The target is ubiquitin-like protein 5.

Target sequence: MIEVVCNDRLGKKVRVKCNTDDTIGDLKKLIAAQTGTRWNKIVLKKWYTIFKDHVSLGDCILFLTFVKGFIYLNEIHDGMNLELYYQ

Starting nanobody, numbered sequentially along the chain: QVQLVETGGGLVQPGGSLRLSCTASGFTDDDYLMRWVRQAPGKGLEWLSGIPVPNGIKTYADSVKGRFTISRDNAKNTLYLQMNSLQPDDTAVYFCAALEIEYDDSGNPQPGPDYWGQGTQVTVSS

This is the structural model for those sequences.
């Protein structure tokens, strides 16, 4: 069980508890239930990457850990914080 | 041409241990992330553990944390999963998977193609 914090452009936070074997699509559906939006209108991104629906949260964590090392992290420590956009 | 080959599966008694190996070949560079995923009979895929670099941060699903240890040896292009304290509900086909890293026009890393092995059967039974 992990908590994912999704931050929208208005400063609102959506917090979702999920598992590493859940997908980005599953996460979008959980966000949609909390916010009253359609799940397929949700875009989740971090840094330079927009995550596709089929990607598992475990793979997302693995990739973001690689990218964090690539960026040469001096003080970035935001774990499972994703940027939330509506289309 | 890319291949992932899992070995080390088998039959083990409850409380026992196994070590799985996954050897990667056919990649043109070393920019790929490796993980283990399993599928129990009649169930979906369960993400277990991943490691982006040999000495990097290891990530584990709660179901295996403390019992399983992932490691990676880039010199041998091999991913390992040490499985201890095995229980009957650990019975599954265990897959090795690798996510290739691609770089966009600006030089930023992006998820690329995903490759999977054929899997190795682990059976935990008396």
């Amino acid at each position: 069980m992990i908590e994912v914090v999704c931050n929208d452009r208005l400063g609102k936070k959506v917090r979702v508890k999920c598992n590493t074997d859940d997908t980005i699509g599953d996460l979008k559906k959980l966000i949609a239930a909390q916010t009253g939006t359609r799940w397929n209108k949700i875009v989740l991104k971090k840094w330079y990457t927009i995550f596709k629906d089929h990607v598992s949260l475990g793979d997302c964590i693995l990739f973001l850990t690689f990218v964090k090392g690539f960026i040469y992290l001096n003080e970035i420590h935001d774990g499972m914080n994703l940027e939330l956009y509506y289309q | 041409q890319v291949q992932l080959v899992e070995t080390g599966g088998g039959l083990v008694q409850p409380g026992g241990s196994l070590r799985l190996s996954c050897t990667a070949s056919g990649f043109t560079d070393d920019d790929y992330l490796m993980r283990w995923v399993r599928q129990a009979p009649g169930k979906g895929l369960e993400w277990l553990s991943g490691i982006p670099v040999p000495n990097g941060i290891k990530t584990y699903a709660d179901s295996v944390k403390g019992r399983f240890t992932i490691s990676r040896d880039n010199a041998k292009n091999t991913l390992y999963l040490q499985m201890n304290s095995l229980q009957p509900d650990d019975t599954a086909v265990y897959f090795c998977a690798a996510l290739e890293i691609e770089y966009d026009d600006s030089g930023n890393p992006q998820p690329g193609p995903d490759y999977w092995g054929q899997g190795t059967q682990v059976t935990v039974s008396s």

All structures and binding outcomes here are computed predictions, not measurements.

## Design 1

Q: What does L33F, in the binder's CDR1, do?

A: Computed binding goes down. Leu33 rests against the target's Leu62, Phe63 and Phe66. The model cannot place the phenylalanine variant reliably, so contacts do not explain the drop. The starting nanobody remains the current lead.

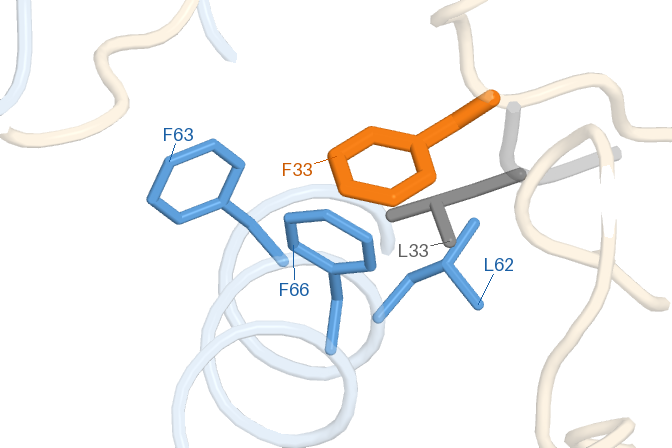
L33F with target Leu62, Phe63 and Phe66, showing the old side chain in gray, the new in orange and the target in blue. The close-ups each come from a single predicted structure, whose polar contacts are dashed; the text goes by what most predictions agree on, which may be fewer bonds.

## Design 2

Q: How does P111L, in CDR3, fare?

A: It is predicted to boost binding greatly. Pro111 touches the target's Thr49 and Phe63, whereas leucine reaches Phe51, Val55 and Phe63, probably covering this hydrophobic patch more fully. Binder Val53 also gains contact with target Phe66. This design becomes the current lead.

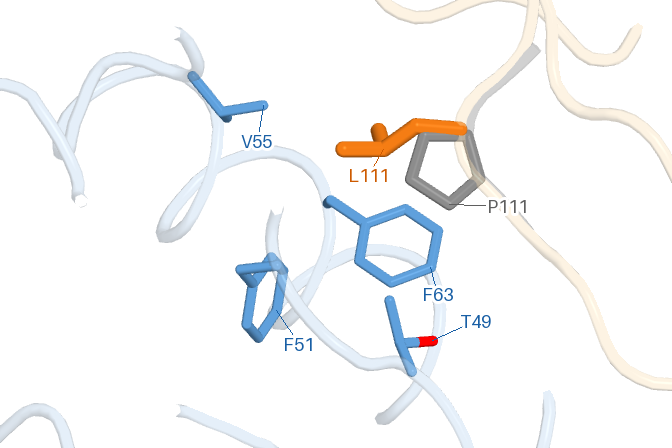
P111L with target Thr49, Phe51, Val55 and Phe63.

## Design 3

Q: What about P52F/L111S, in CDR2 and CDR3?

A: Computed binding falls sharply, and no dependable complex emerges. In the current lead, Pro52 meets target Thr65 and Phe66. A small, polar serine plausibly gives up Leu111's hydrophobic packing, but the bulkier Phe52 could also contribute.

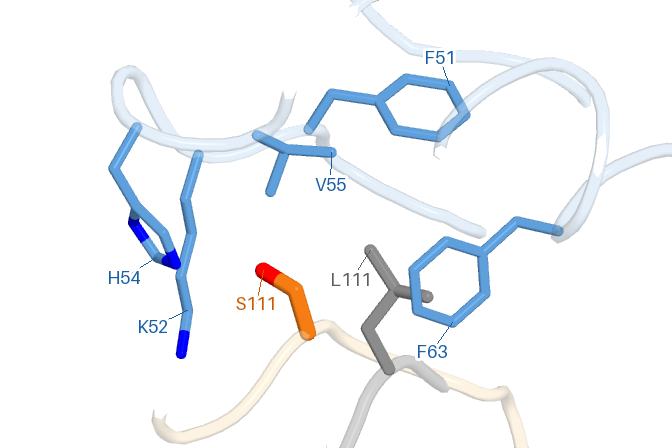
L111S with target Phe51, Lys52, His54, Val55 and Phe63.

## Design 4

Q: What follows from I57E/L111P?

A: The design is far less likely to bind, by the model, and its placement is uncertain. Restoring proline undoes the earlier gain, which may be explanation enough. The other change puts a charge where CDR2's Ile57 touches target Thr65, at an unknown cost.

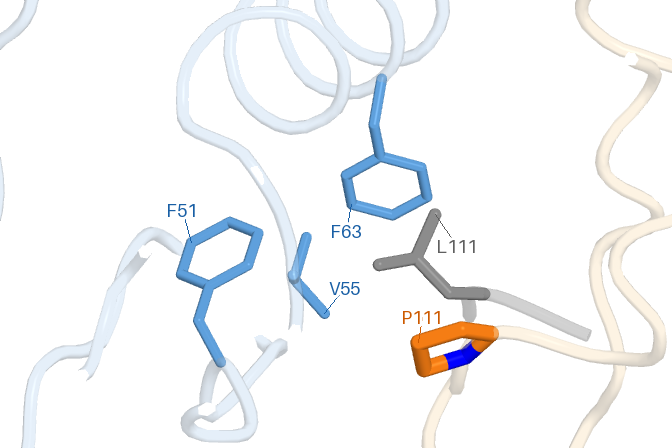
L111P laid onto the earlier design's pose, with target Phe51, Val55 and Phe63.

## Design 5

Q: How does the model respond to P52V/N108H?

A: Computed binding goes up. Val52 keeps proline's contacts with target Thr65 and Phe66 and adds the nonpolar Leu62, while His108 lies against target Tyr48 as asparagine does. Binder Asp31 and Pro54 replace Leu33 and Val53 on target Phe66. Binder Pro109 gains a backbone hydrogen bond to target Thr49, and Leu111 loses target Phe51. Neither change can be credited alone, and both enter the current lead.

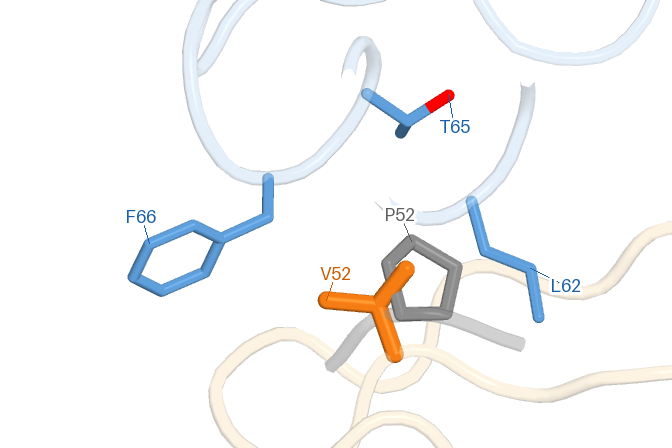
P52V with target Leu62, Thr65 and Phe66.

## Design 6

Q: What happens with R35S, in CDR1?

A: It is predicted to diminish binding greatly. Arg35 forms a salt bridge with target Asp59 and leans on Leu62. The variant has no reliable pose, but short, neutral serine cannot supply that charge pairing, the likely cause of the loss.

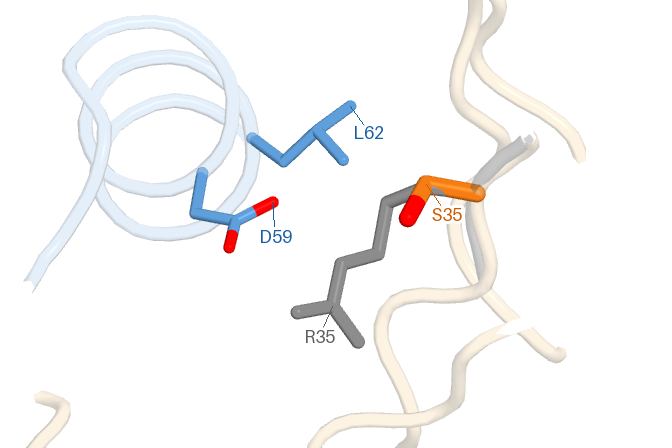
R35S laid onto the earlier design's pose, with target Asp59 and Leu62.

## Design 7

Q: How does R35G/I57W compare with the current lead?

A: By the model, it is much less likely to bind, with no convincing docked arrangement. Glycine removes the salt bridge to target Asp59, and tryptophan adds bulk where Ile57 meets target Thr65 and Leu73. Either could hurt.

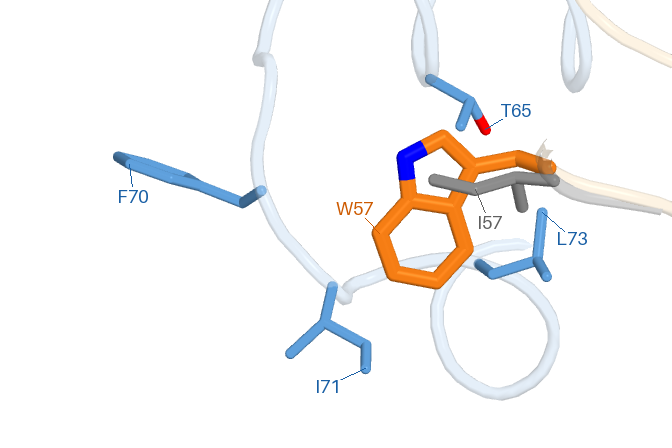
I57W laid onto the earlier design's pose, with target Thr65, Phe70, Ile71 and Leu73.

## Design 8

Q: What is the effect of R35H/P54W?

A: Computed binding drops steeply, and the complex is unresolved. Histidine, shorter than arginine and mostly neutral, is probably a poor partner for target Asp59. The effect of replacing Pro54, which touches target Phe66, cannot be separated out.

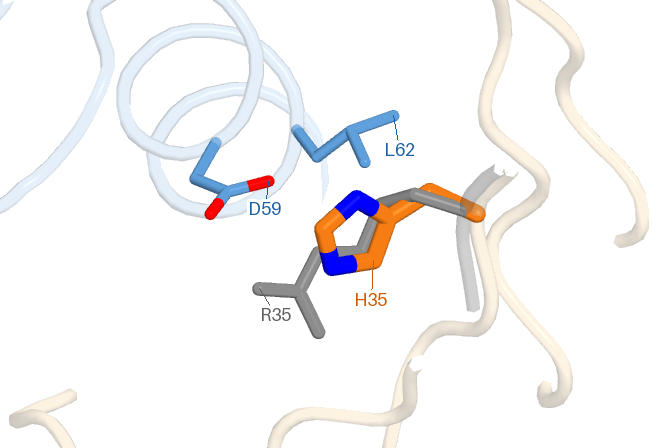
R35H laid onto the earlier design's pose, with target Asp59 and Leu62.

## Design 9

Q: And R35Y/G50L?

A: The pair is predicted to diminish binding severely, leaving no trustworthy pose. Tyrosine offers target Asp59 no positive charge. Leucine may also crowd the spot where CDR2's Gly50 just grazes target Leu62.

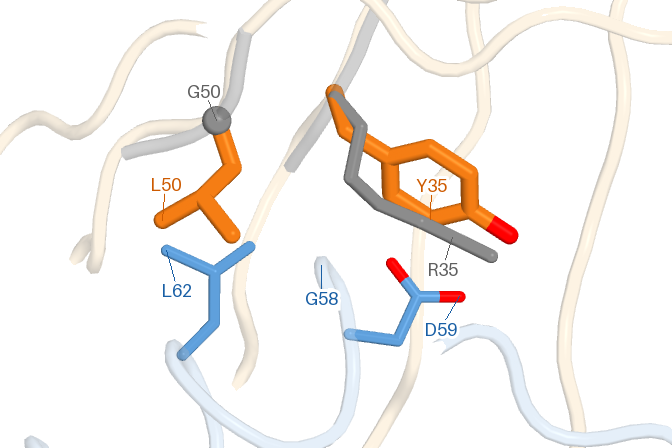
R35Y/G50L laid onto the earlier design's pose, with target Gly58, Asp59 and Leu62.

## Design 10

Q: What comes of G50F/L111I?

A: Computed binding goes down. Phe50 presses on target Leu62 and Thr65, and Ile111 adds target Phe51 to Val55 and Phe63. However, target Asp59 loses its packing with binder Arg35 and its hydrogen bond with Trp47. That disturbance may outweigh the added hydrophobic contact.

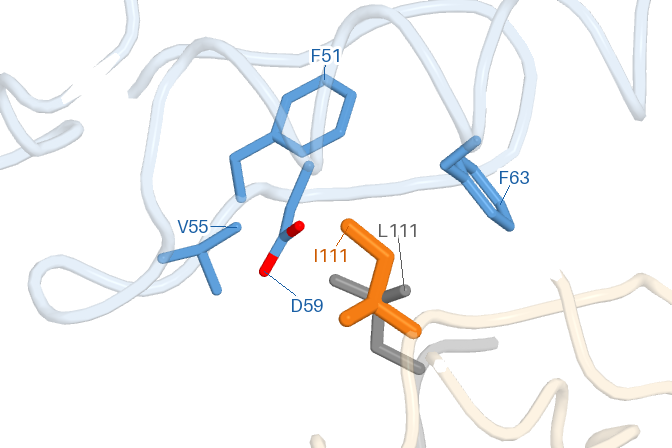
L111I with target Phe51, Val55, Asp59 and Phe63.

## Design 11

Q: How does T59V, in the binder's CDR2, turn out?

A: Computed binding is about the same. Threonine skims target Ile61, Leu62 and Leu73, while the similarly sized, nonpolar valine sits more firmly on the first two. This brings no clear benefit, so the current lead keeps Thr59.

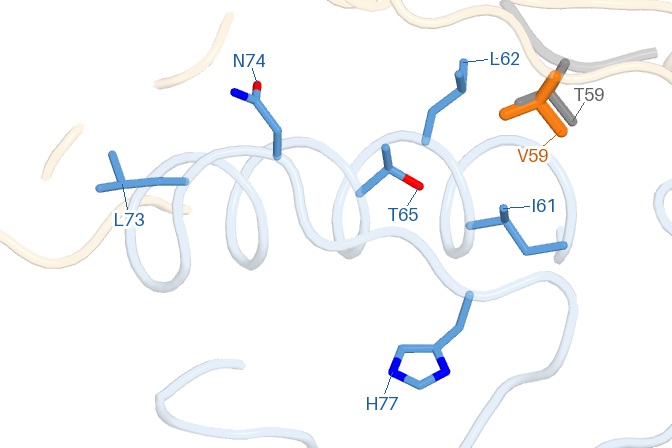
T59V with target Ile61, Leu62, Thr65, Leu73, Asn74 and His77.

## Design 12

Q: What does R35W/T59Q do?

A: The design is far less likely to bind, by the model, which finds no reliable placement. Tryptophan cannot replace the salt bridge to target Asp59. Glutamine's longer polar chain near target Ile61 and Leu62 may matter too.

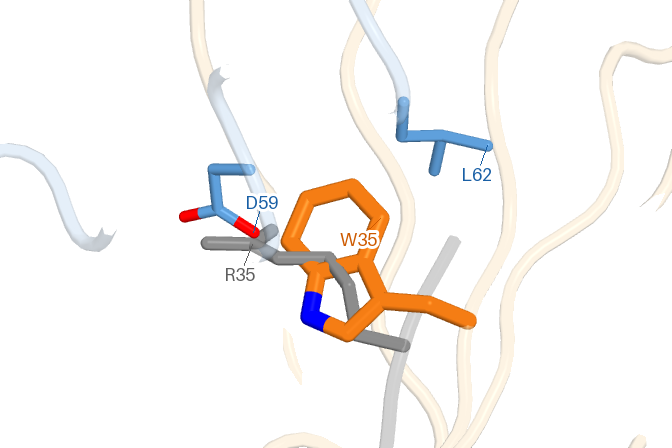
R35W with target Asp59 and Leu62.

## Design 13

Q: What is the outcome of G50R/L111S?

A: Computed binding goes down a long way, with no dependable structure to inspect. Arginine brings bulk and charge beside target Leu62, and serine removes the leucine covering target Val55 and Phe63. Both are plausible causes.

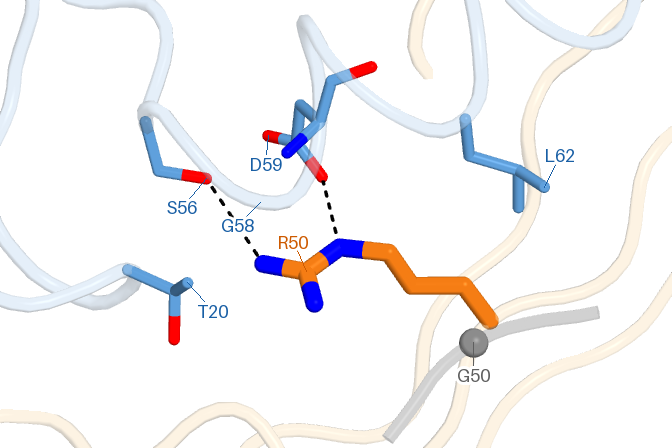
G50R with target Thr20, Ser56, Gly58, Asp59 and Leu62.

## Design 14

Q: How does M34F/L111W, in CDR1 and CDR3, fare?

A: It is predicted to diminish binding. Binder residue 34 only brushes target Leu62 either way. Trp111 keeps target Val55 and Phe63 and spreads onto Phe51, Asp59 and Cys60, but binder Arg35 and Gln110 lose packing with target Leu62 and Thr49, respectively. The large ring may unsettle its neighbours.

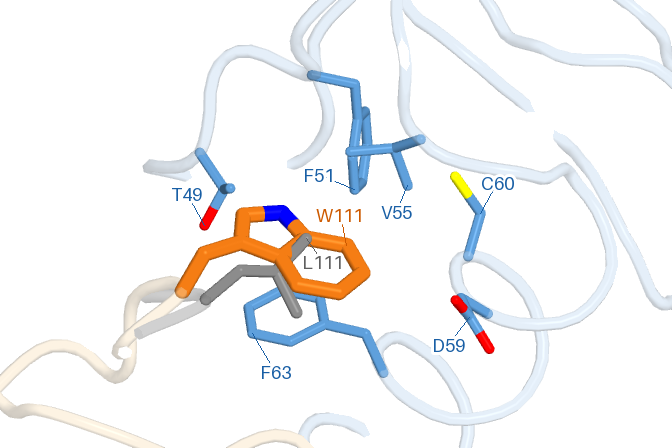
L111W with target Thr49, Phe51, Val55, Asp59, Cys60 and Phe63.

## Design 15

Q: What about L111Y on its own?

A: By the model, the design is less likely to bind. Tyrosine keeps target Val55 and Phe63 and adds Phe51, but binder Gln110 again loses packing with target Thr49. Leucine's shape seems to suit this patch better than an aromatic ring.

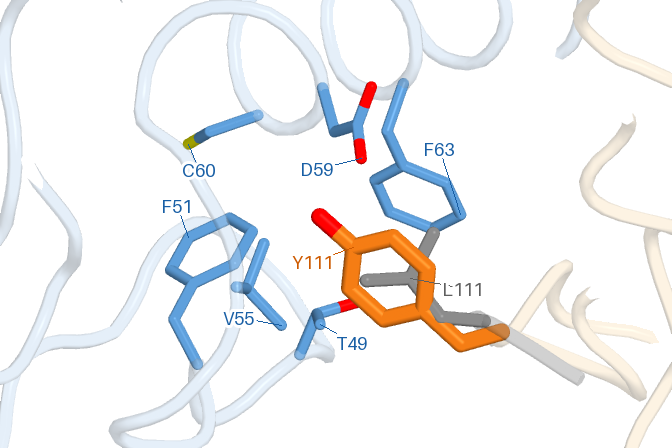
L111Y with target Thr49, Phe51, Val55, Asp59, Cys60 and Phe63.

## Design 16

Q: What happens with L33Y?

A: Computed binding falls sharply. Leu33 contacts target Leu62 and Phe63, and a hydroxyl may be hard to bury against these nonpolar residues. Without a reliable pose, that remains a guess.

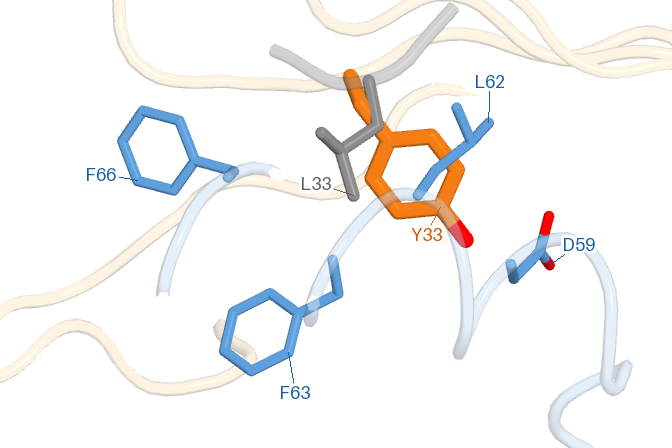
L33Y with target Asp59, Leu62, Phe63 and Phe66.

## Design 17

Q: What follows from L33F/P54N?

A: The pair is predicted to boost binding and joins the current lead. Phe33 keeps target Leu62 and Phe63 and adds Asp59, while Asn54 retains proline's contact with target Phe66. Among other shifts, binder Leu111 regains target Phe51 and Arg35 leaves target Leu62. L33F alone lowers computed binding in the starting nanobody, so this result may depend on Asn54 or the intervening changes.

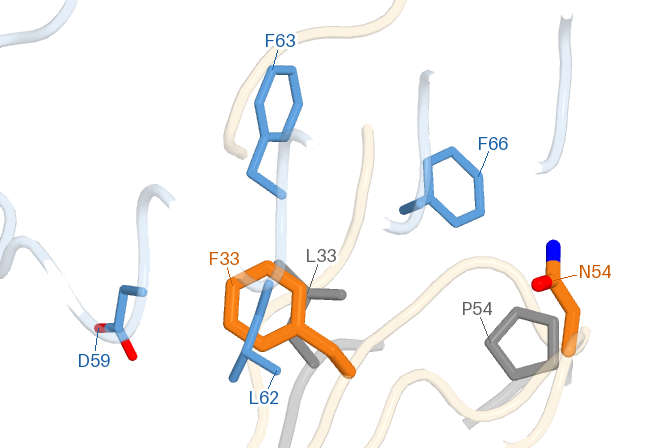
L33F/P54N with target Asp59, Leu62, Phe63 and Phe66.

## Design 18

Q: How does F33L/G50R turn out?

A: Computed binding goes down. Leu33 keeps only target Leu62. Arg50 makes a salt bridge with target Asp59 and a hydrogen bond with Ser56, but binder Trp47 loses target Thr20, Gly58 and its hydrogen bond to Asp59. The new interactions apparently do not repay the losses, and neither change is kept.

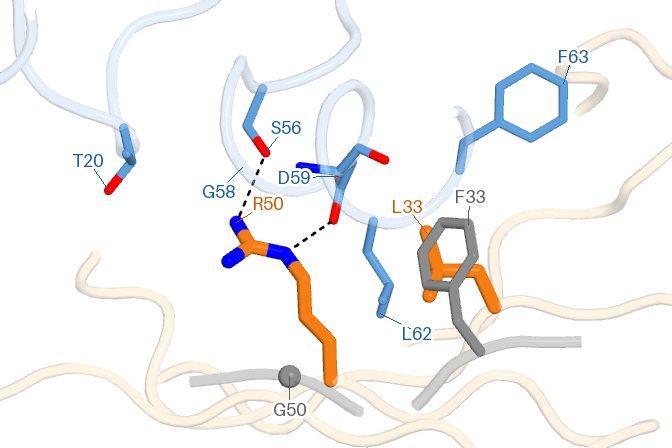
F33L/G50R with target Thr20, Ser56, Gly58, Asp59, Leu62 and Phe63.

## What this target wants

The best overall is design 17, which carries L33F/P52V/P54N/N108H/P111L. By the model, it is far more likely to bind than the start, and its interface is predicted with moderate confidence.

Final sequence: QVQLVETGGGLVQPGGSLRLSCTASGFTDDDYFMRWVRQAPGKGLEWLSGIVVNNGIKTYADSVKGRFTISRDNAKNTLYLQMNSLQPDDTAVYFCAALEIEYDDSGHPQLGPDYWGQGTQVTVSS

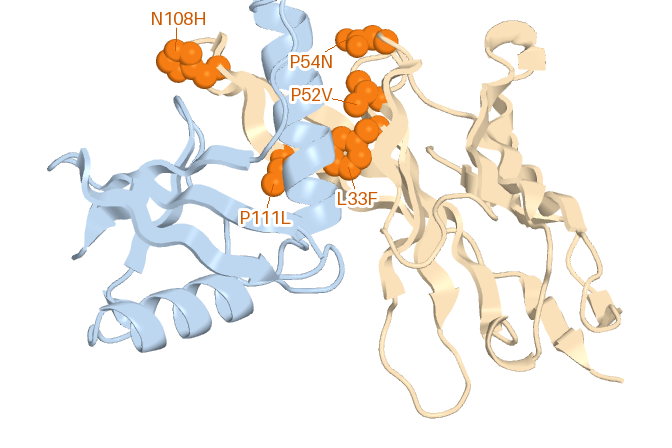
The final complex, with the target pale blue, the binder pale orange and side chains that differ from the start as orange spheres.

The predictions favor a salt bridge beside well-fitted hydrophobic contacts. Binder Arg35 pairs with target Asp59, and every design that replaces it fares far worse. Binder Leu111 covers target Phe51, Val55 and Phe63, and is the only gain traced to a single change.

Binder Phe33, Val52 and Asn54 line the target's helical surface around Leu62, Phe63 and Phe66, and His108 meets target Tyr48, though each is favored only as part of a pair. Framework Trp47 supplies another hydrogen bond to target Asp59, and keeping Gly50 appears to leave room for it.

The predictions argue against tyrosine at binder position 33 and proline or aromatic rings at 111. On evidence from paired changes, they also disfavor serine at 111 and large side chains at 50. Extra contacts alone do not ensure better computed binding, especially when existing ones are displaced.